The target was a bacterial NlpC/P60 domain-containing protein.

Target sequence: MDDVFRTYLDPAFRYEWSRGPARVASRAEALRGGLNCVALAHLVLQDLFGHRLPASLRSLEMFRDRAHFEPVPAQARPRAGDLVWFGVADPPVPPEEFVPRYRDGELLNFRDFAVNHVAIHTGDRVGDDFLLLHASSTEGTNALWPLRRFADYPRYARTYGIRRLRAPLRRHER

Starting minibinder sequence: MTTKEQADDPDSTNGRLVQAVRRSGVTSPEAKEEELARLMLRHAPENQADVDPGVFEDLLEAVL

Predicted structure:
Amino acid sequence: MDDVFRTYLDPAFRYEWSRGPARVASRAEALRGGLNCVALAHLVLQDLFGHRLPASLRSLEMFRDRAHFEPVPAQARPRAGDLVWFGVADPPVPPEEFVPRYRDGELLNFRDFAVNHVAIHTGDRVGDDFLLLHASSTEGTNALWPLRRFADYPRYARTYGIRRLRAPLRRHER
Amino acid sequence: MTTKEQADDPDSTNGRLVQAVRRSGVTSPEAKEEELARLMLRHAPENQADVDPGVFEDLLEAVL
Repeated sequence: MDDVFRTYLDPAFRYEWSRGPARVASRAEALRGGLNCVALAHLVLQDLFGHRLPASLRSLEMFRDRAHFEPVPAQARPRAGDLVWFGVADPPVPPEEFVPRYRDGELLNFRDFAVNHVAIHTGDRVGDDFLLLHASSTEGTNALWPLRRFADYPRYARTYGIRRLRAPLRRHER
Repeated sequence: MTTKEQADDPDSTNGRLVQAVRRSGVTSPEAKEEELARLMLRHAPENQADVDPGVFEDLLEAVL
């Protein structure tokens, strides 16, 4: 496991749903005020590959983005830094068909977007499973979970896809 | 510290949201759910699609 992942396992990290990439720009800020799963993904990708994603890329934008990310087939060999997107099993619409409705900058239909969580492949395995890093609301801190464990939680019951930062953006390939 | 533990801490974001729903005067479960969602939207509009549904459910349980 790359040392970058270990630096994000400090028990002082707190899960804070309201602290995404617009509010958290560094590991030090995350330690002081907490972070959510998307903020953690931004920071890990920056530390692994030297690429800072725009703060406007959150779950909705990142899962659907094709400029920074390419899809990875479920059977492909995972790489450290690959993002696994999870969500509820029975959304009112497929996430690719979700139409955001805004009023004064507020996303009115946020509860209808099925993709609600991201974890990062460490590149390591536990037995025949993959080991993922995530900011966990369940544990209240950053944690390593086997991929199969996510399916034990209804809110993470479906894996919606895997995304890989495109090769030209991986400036410090690890 | 879990979402449920934070809901009882008035100095936390989660505790302040729960107390705001309680002080709002809405009484039906449906009105409490709508008020909680509204307050979360206003608190962090830039992160609204990233709200973990378990966080929402835990806070809703605290106000119901």

All structures and binding effects described here were computed rather than measured, and may be mistaken.

## Mutant 1: Val55 to Trp

Put simply, Val55 to Trp was predicted to make the binder stick far less tightly. In the binder's fourth helix, valine had rested against the target's Trp17, whereas the mutant could not be placed reliably on the target. The much larger indole ring probably did not fit, and the starting design was retained.

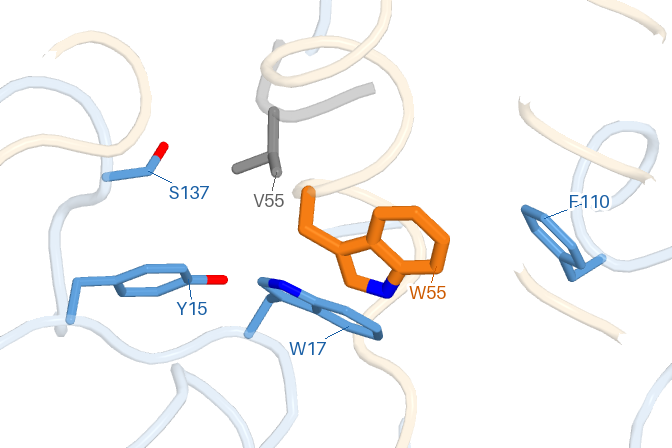
Val55 to Trp near target Tyr15, Trp17 and Phe110, with the old side chain gray, the new one orange and target residues blue. In every panel, a dashed line is a polar contact in that particular model; a bond that most other predictions lack is treated as absent in the text.

## Mutant 2: Gln48 to Met

Gln48 to Met greatly improved predicted binding. In the loop after the binder's third helix, glutamine had touched target Glu106 and Leu107 and hydrogen-bonded to the latter's backbone. Methionine instead lay against target Phe110, which binder Val51 ceased to touch, while binder Asp52 gained contact with target Ser137. A flexible, nonpolar side chain may have suited the aromatic surface better. This became the best design so far.

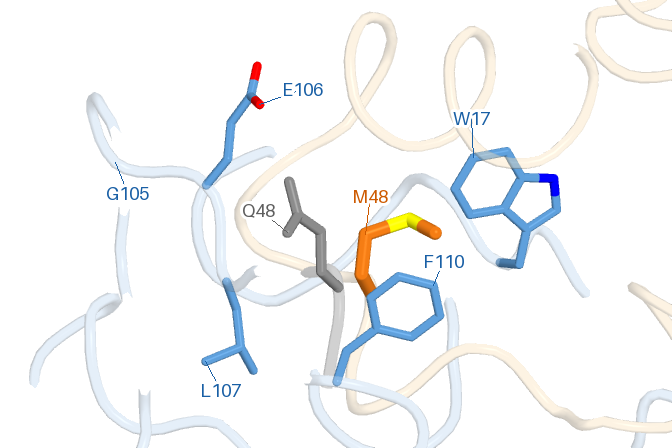
Gln48 to Met with target Glu106, Leu107 and Phe110.

## Mutant 3: Gly54 to Pro

Once Gly54 to Pro was in the sequence, predicted affinity was far lower. This fourth-helix glycine had only grazed target Arg155, yet with proline no dependable binding arrangement emerged. Proline restricts the backbone and lacks an amide hydrogen, so it may have distorted the start of the helix. The substitution was dropped.

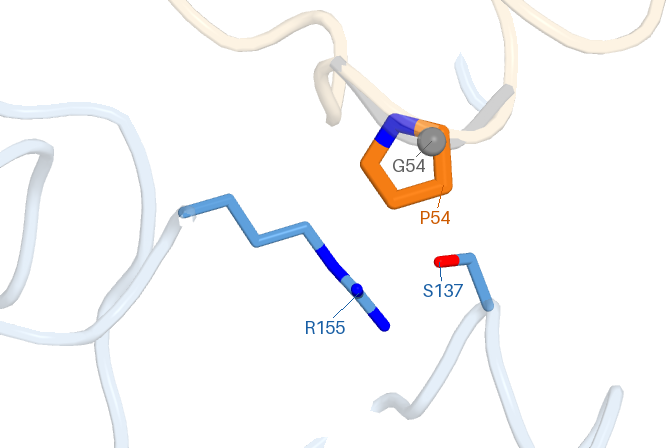
Gly54 to Pro with target Ser137 and Arg155.

## Mutant 4: Pro53 to Leu

Pro53 to Leu made the binder stick less tightly in the prediction. At the start of the fourth helix, proline had touched target Asn116 and Arg155. Leucine kept only the Asn116 contact, and binder Asp52 parted from target Ser137. New contacts along the third helix apparently did not compensate, so proline stayed.

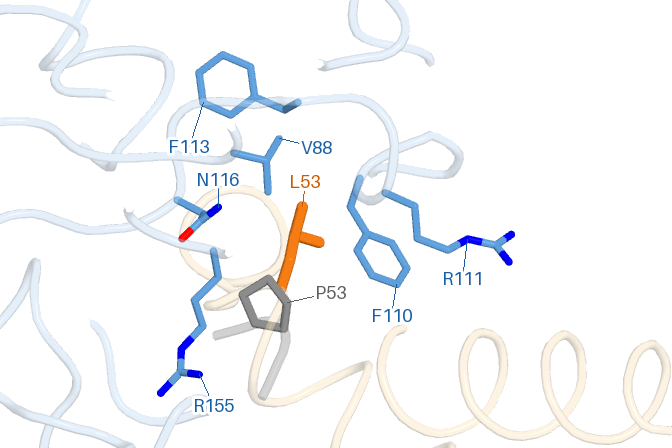
Pro53 to Leu with target Phe110, Asn116 and Arg155.

## Mutant 5: Ala44 to Ser

Ala44 to Ser weakened predicted binding. Alanine in the third helix had nestled against target Trp17 and Ser18. Serine kept both contacts and added hydrogen bonds to target Arg23 and the Ser18 backbone. Those gains did not explain the result, though removing water from a hydroxyl can cost more than its new bonds repay. Alanine was retained.

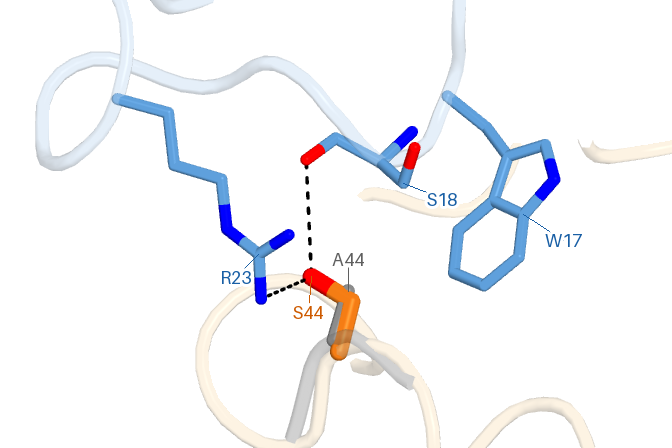
Ala44 to Ser with target Trp17, Ser18 and Arg23.

## Mutant 6: Glu46 to Arg

With Glu46 to Arg in place, computed affinity was far lower. The third-helix glutamate had touched target Ala22 and formed a salt bridge with target Arg23. Arginine lost both, keeping only a backbone hydrogen bond to target Arg58. A positive charge near two target arginines probably turned attraction into repulsion, and the mutant was set aside.

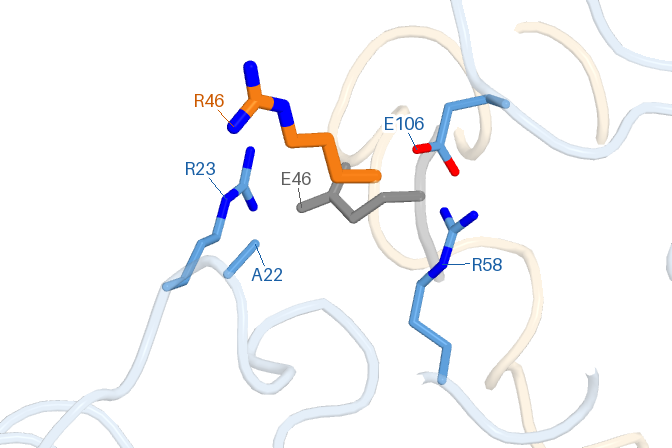
Glu46 to Arg with target Ala22, Arg23 and Arg58.

## Mutant 7: Asn14 to Trp

In short, Asn14 to Trp was expected to make the binder hold on far less tightly. Asparagine in the second helix had hydrogen-bonded to target Trp17, and the mutant had no trustworthy placement on the target. Losing a compact polar partner for Trp17 may have been responsible, perhaps compounded by crowding. Asparagine stayed.

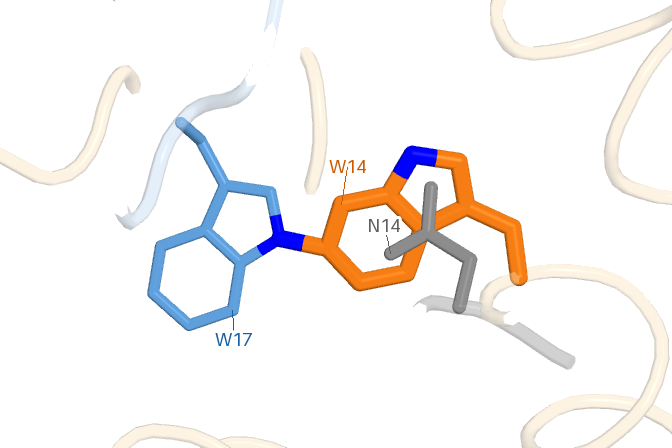
Asn14 to Trp with target Trp17.

## Mutant 8: Pro53 to Asp

Pro53 to Asp weakened modelled binding. Where proline had leaned on target Asn116 and Arg155, aspartate made backbone hydrogen bonds to both, touched target Tyr15, and hydrogen-bonded to target His117, Ser137 and Tyr156. As with leucine, binder Asp52 lost its contact with Ser137. The richer network did not account for the decline, which suggested that proline's rigidity mattered more. Aspartate was not kept.

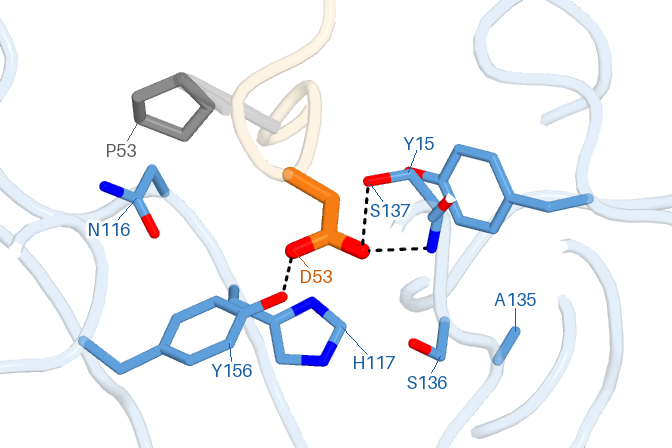
Pro53 to Asp with target Asn116, His117, Ser137 and Tyr156, the old binder superimposed on the new pose.

## Mutant 9: Pro53 to Ser

Once Pro53 to Ser was introduced, expected affinity was lower. Serine replaced proline's packing against target Asn116 and Arg155 with a hydrogen bond to Asn116, and binder Asp52 again left target Ser137. Nonpolar, charged and small polar replacements had all fallen short, consistent with the proline ring holding the start of the helix in shape. Proline remained.

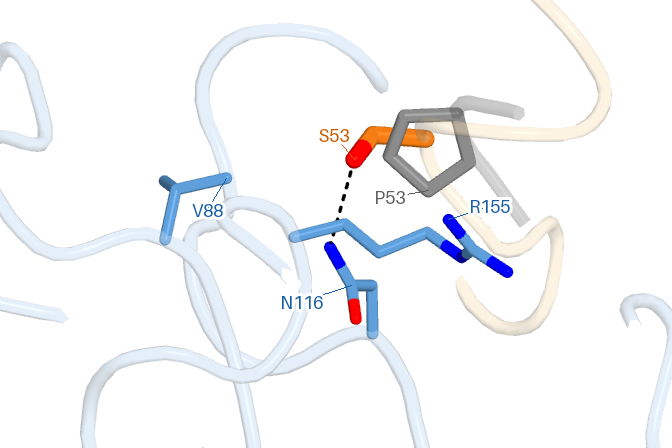
Pro53 to Ser with target Val88, Asn116 and Arg155.

## Mutant 10: Gln6 to Tyr

Put simply, Gln6 to Tyr left the binder with a far looser predicted grip. Glutamine in the first helix had only brushed target Tyr15 and Glu16. Tyrosine lay against target Arg14 and hydrogen-bonded to it, while binder Thr3 gained a hydrogen bond to the backbone of target Ser137. These added contacts left the loss unexplained, and the substitution was discarded.

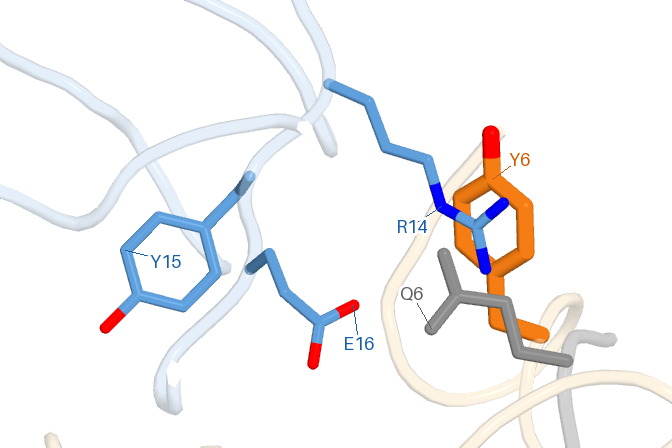
Gln6 to Tyr with target Arg14, Tyr15 and Glu16.

## Mutant 11: Glu46 to Lys

Glu46 to Lys sharply weakened predicted binding. Lysine preserved the contact with target Ala22 and the backbone hydrogen bond to target Arg58, but not the salt bridge with target Arg23. Because both positive replacements fared badly, whether or not they touched Ala22, charge reversal was the likeliest cause. Glutamate was kept.

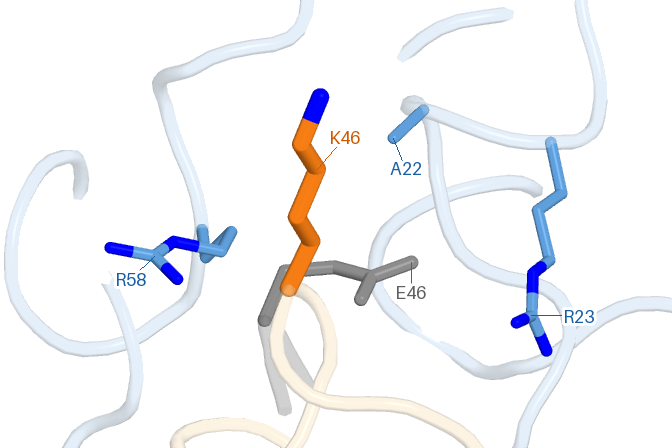
Glu46 to Lys with target Ala22, Arg23 and Arg58.

## Mutant 12: Gln6 to Asn

With Gln6 to Asn in the sequence, modelled affinity was far lower. The shorter amide made no lasting contact with the target, but glutamine's faint contacts with target Tyr15 and Glu16 seemed too slight to explain the drop. Both asparagine and tyrosine favor helices less than glutamine does, so the binder's first helix may have suffered. Glutamine stayed.

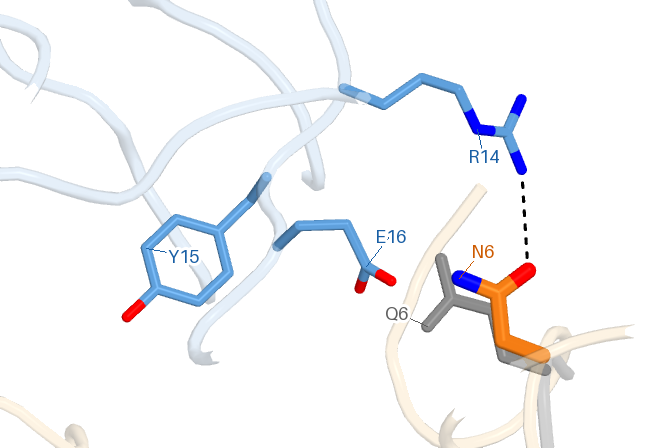
Gln6 to Asn with target Arg14, Tyr15 and Glu16.

## Mutant 13: Met48 to Gly

Met48 to Gly was predicted to make the binder cling less tightly. Methionine's packing against target Phe110 disappeared, and glycine merely skimmed target Ala22 and Arg58. The binder shifted, gaining some third-helix contacts but losing others, along with the contact between its Leu17 and target Trp17. Glycine probably removed a nonpolar anchor and loosened the loop, so methionine was carried forward.

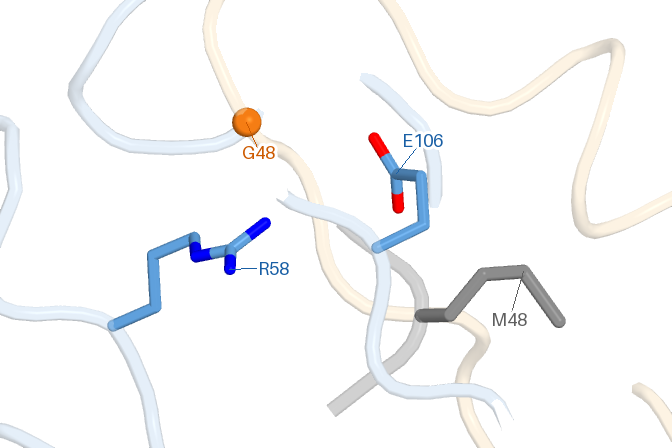
Met48 to Gly with target Arg58 and Glu106, the old binder superimposed on the new pose.

## Mutant 14: Pro45 to Tyr

Pro45 to Tyr greatly improved computed binding. Proline in the third helix had scarcely reached target Arg23, whereas tyrosine lay against Asp104 and Glu106 in a target loop. The binder shifted: its Glu34 formed a salt bridge with target Arg111, its Ala37 met target Phe110, and its Leu41 moved from target Glu106 to Leu108. Binder His43 and Ala44 lost contacts with target Arg23 and Ser18, respectively.

The same gains at positions 34, 37 and 41 had appeared in less favorable mutants, so the benefit more likely came from the broad tyrosine ring or from relieving the helix of a proline. This became the best design so far.

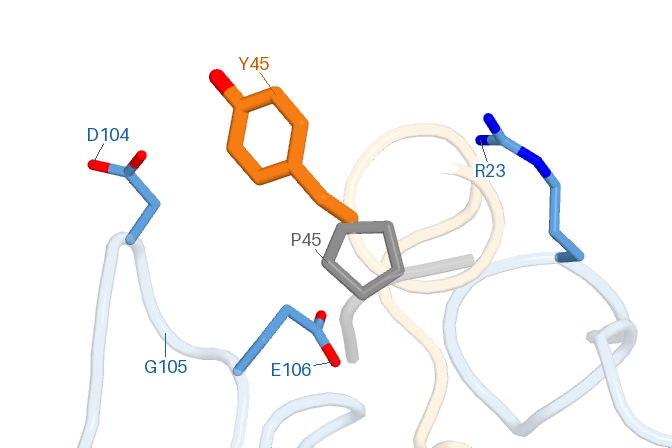
Pro45 to Tyr with target Arg23, Asp104 and Glu106.

## Mutant 15: Val51 to Pro

Once Val51 to Pro was added, predicted affinity was far lower than for the best design so far. Both residues touched target Phe110 from the binder's loop, but nearby binder Ala49 lost its backbone hydrogen bond to target Arg58. Proline may have bent the loop unfavorably, despite new contacts for binder Leu41 and Tyr45. Valine was retained.

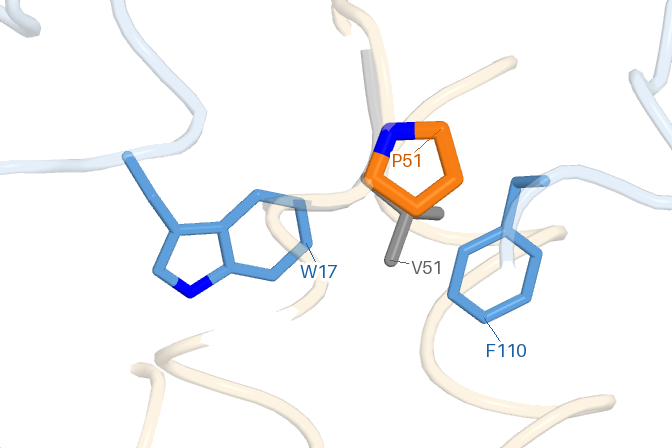
Val51 to Pro with target Trp17 and Phe110.

## Mutant 16: Phe56 to Leu

Put simply, Phe56 to Leu was predicted to leave the binder sticking about as before. In the fourth helix, phenylalanine had touched target Phe110 and Arg111, while leucine reached only Phe110. Among other adjustments, a salt bridge from binder Glu34 to target Arg111 gave way to one from binder Arg42 to target Glu106. Gains and losses seemingly balanced, and phenylalanine stayed.

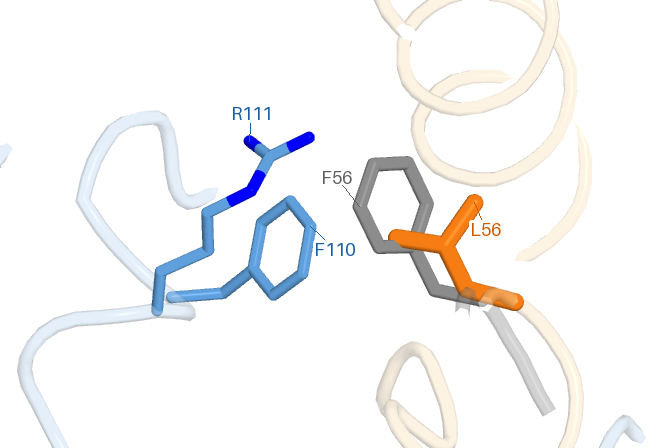
Phe56 to Leu with target Phe110 and Arg111.

## Mutant 17: Asn14 to Leu

Asn14 to Leu greatly weakened modelled binding. Leucine touched target Trp17 but could not replace asparagine's hydrogen bond, and binder Asp52 lost its own contact with that tryptophan. Since leucine is close to asparagine in size, the missing polar group offered a better explanation than bulk for both mutants at this position. The substitution was dropped.

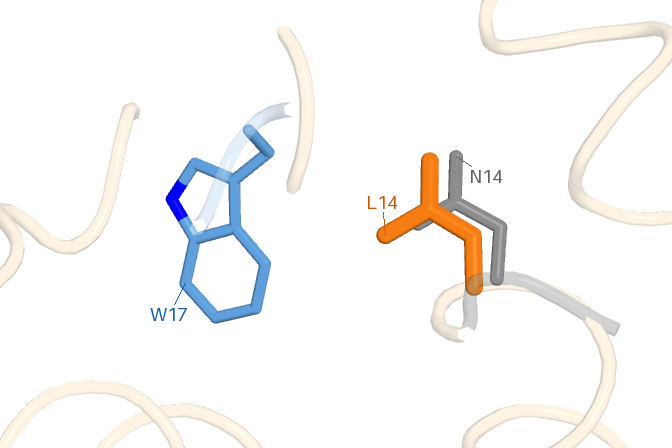
Asn14 to Leu with target Trp17.

## Mutant 18: Ala49 to Glu

With Ala49 to Glu in place, expected affinity was essentially unchanged. This loop position kept its contact with target Ser18 and its backbone hydrogen bond to target Arg58. Glutamate added a hydrogen bond to target Asn36, perhaps offset by the loss of one between binder Asp50 and the backbone of target Ser59. Alanine remained.

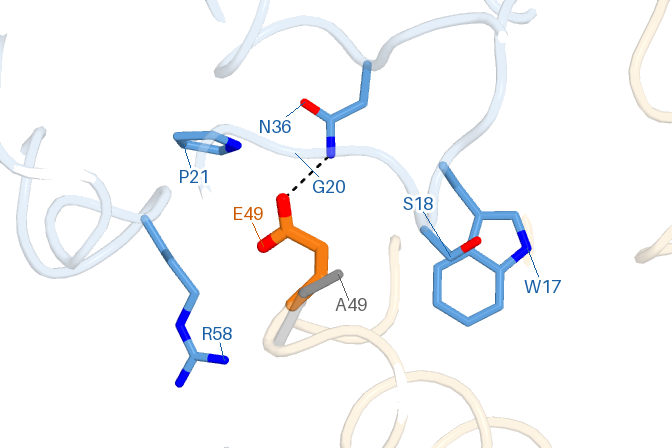
Ala49 to Glu with target Ser18, Asn36 and Arg58.

## Mutant 19: Glu33 to Asn

Glu33 to Asn left the binder's predicted hold about the same. The salt bridge from this third-helix position to target Arg111 became a hydrogen bond, suggesting that a neutral polar partner sufficed, possibly because binder Glu34 also paired with that arginine. The substitution was not adopted.

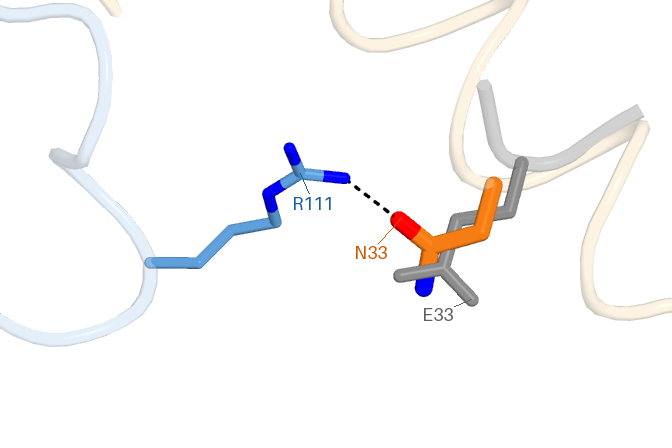
Glu33 to Asn with target Arg111.

## What the predictions favored

The best design overall combined Gln48 to Met with Pro45 to Tyr. It was predicted to bind far better than the starting design, with a confidently modelled interface.

Final sequence: MTTKEQADDPDSTNGRLVQAVRRSGVTSPEAKEEELARLMLRHAYENMADVDPGVFEDLLEAVL

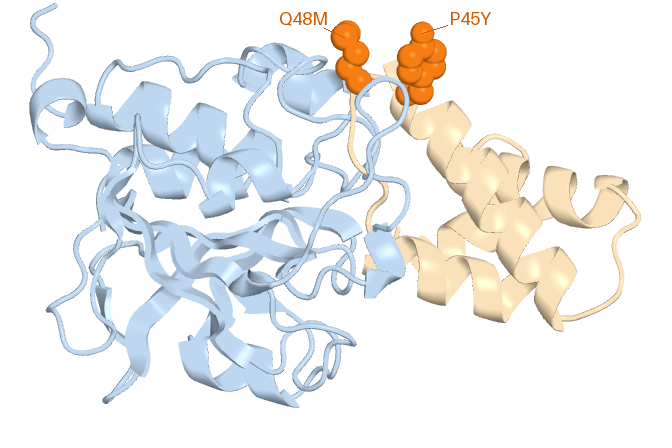
The final complex, with the target pale blue, the binder pale orange and the substituted side chains, Tyr45 and Met48, as orange spheres.

The predictions favored a binder that covered target Trp17 and Phe110 with mostly nonpolar side chains. Binder Leu17, Met40, Ala44 and Val55 met Trp17, with Asn14 supplying a hydrogen bond, while binder Ala37, Leu41, Val51 and Phe56 met Phe110. Tyrosine was preferred at position 45, against target Asp104 and Glu106, and methionine at 48, although it finally rested on target Ala22 rather than Phe110.

Acidic binder residues complemented the target's arginines: Glu33 and Glu34 paired with Arg111, Asp50 with Arg58, and Asp58 with Arg155. Binder Glu46 was favored over positive residues, though its salt bridge was absent from the final arrangement. Asparagine at 33, glutamate at 49 and leucine at 56 were each tolerated.

On the binder, the predictions argued against replacing Gln6, Asn14 or Pro53, and against serine at 44, glycine at 48, proline at 51 or 54, and tryptophan at 55. Extra hydrogen bonds alone were a poor guide to predicted affinity, which seemed to depend more on fit, charge and backbone shape.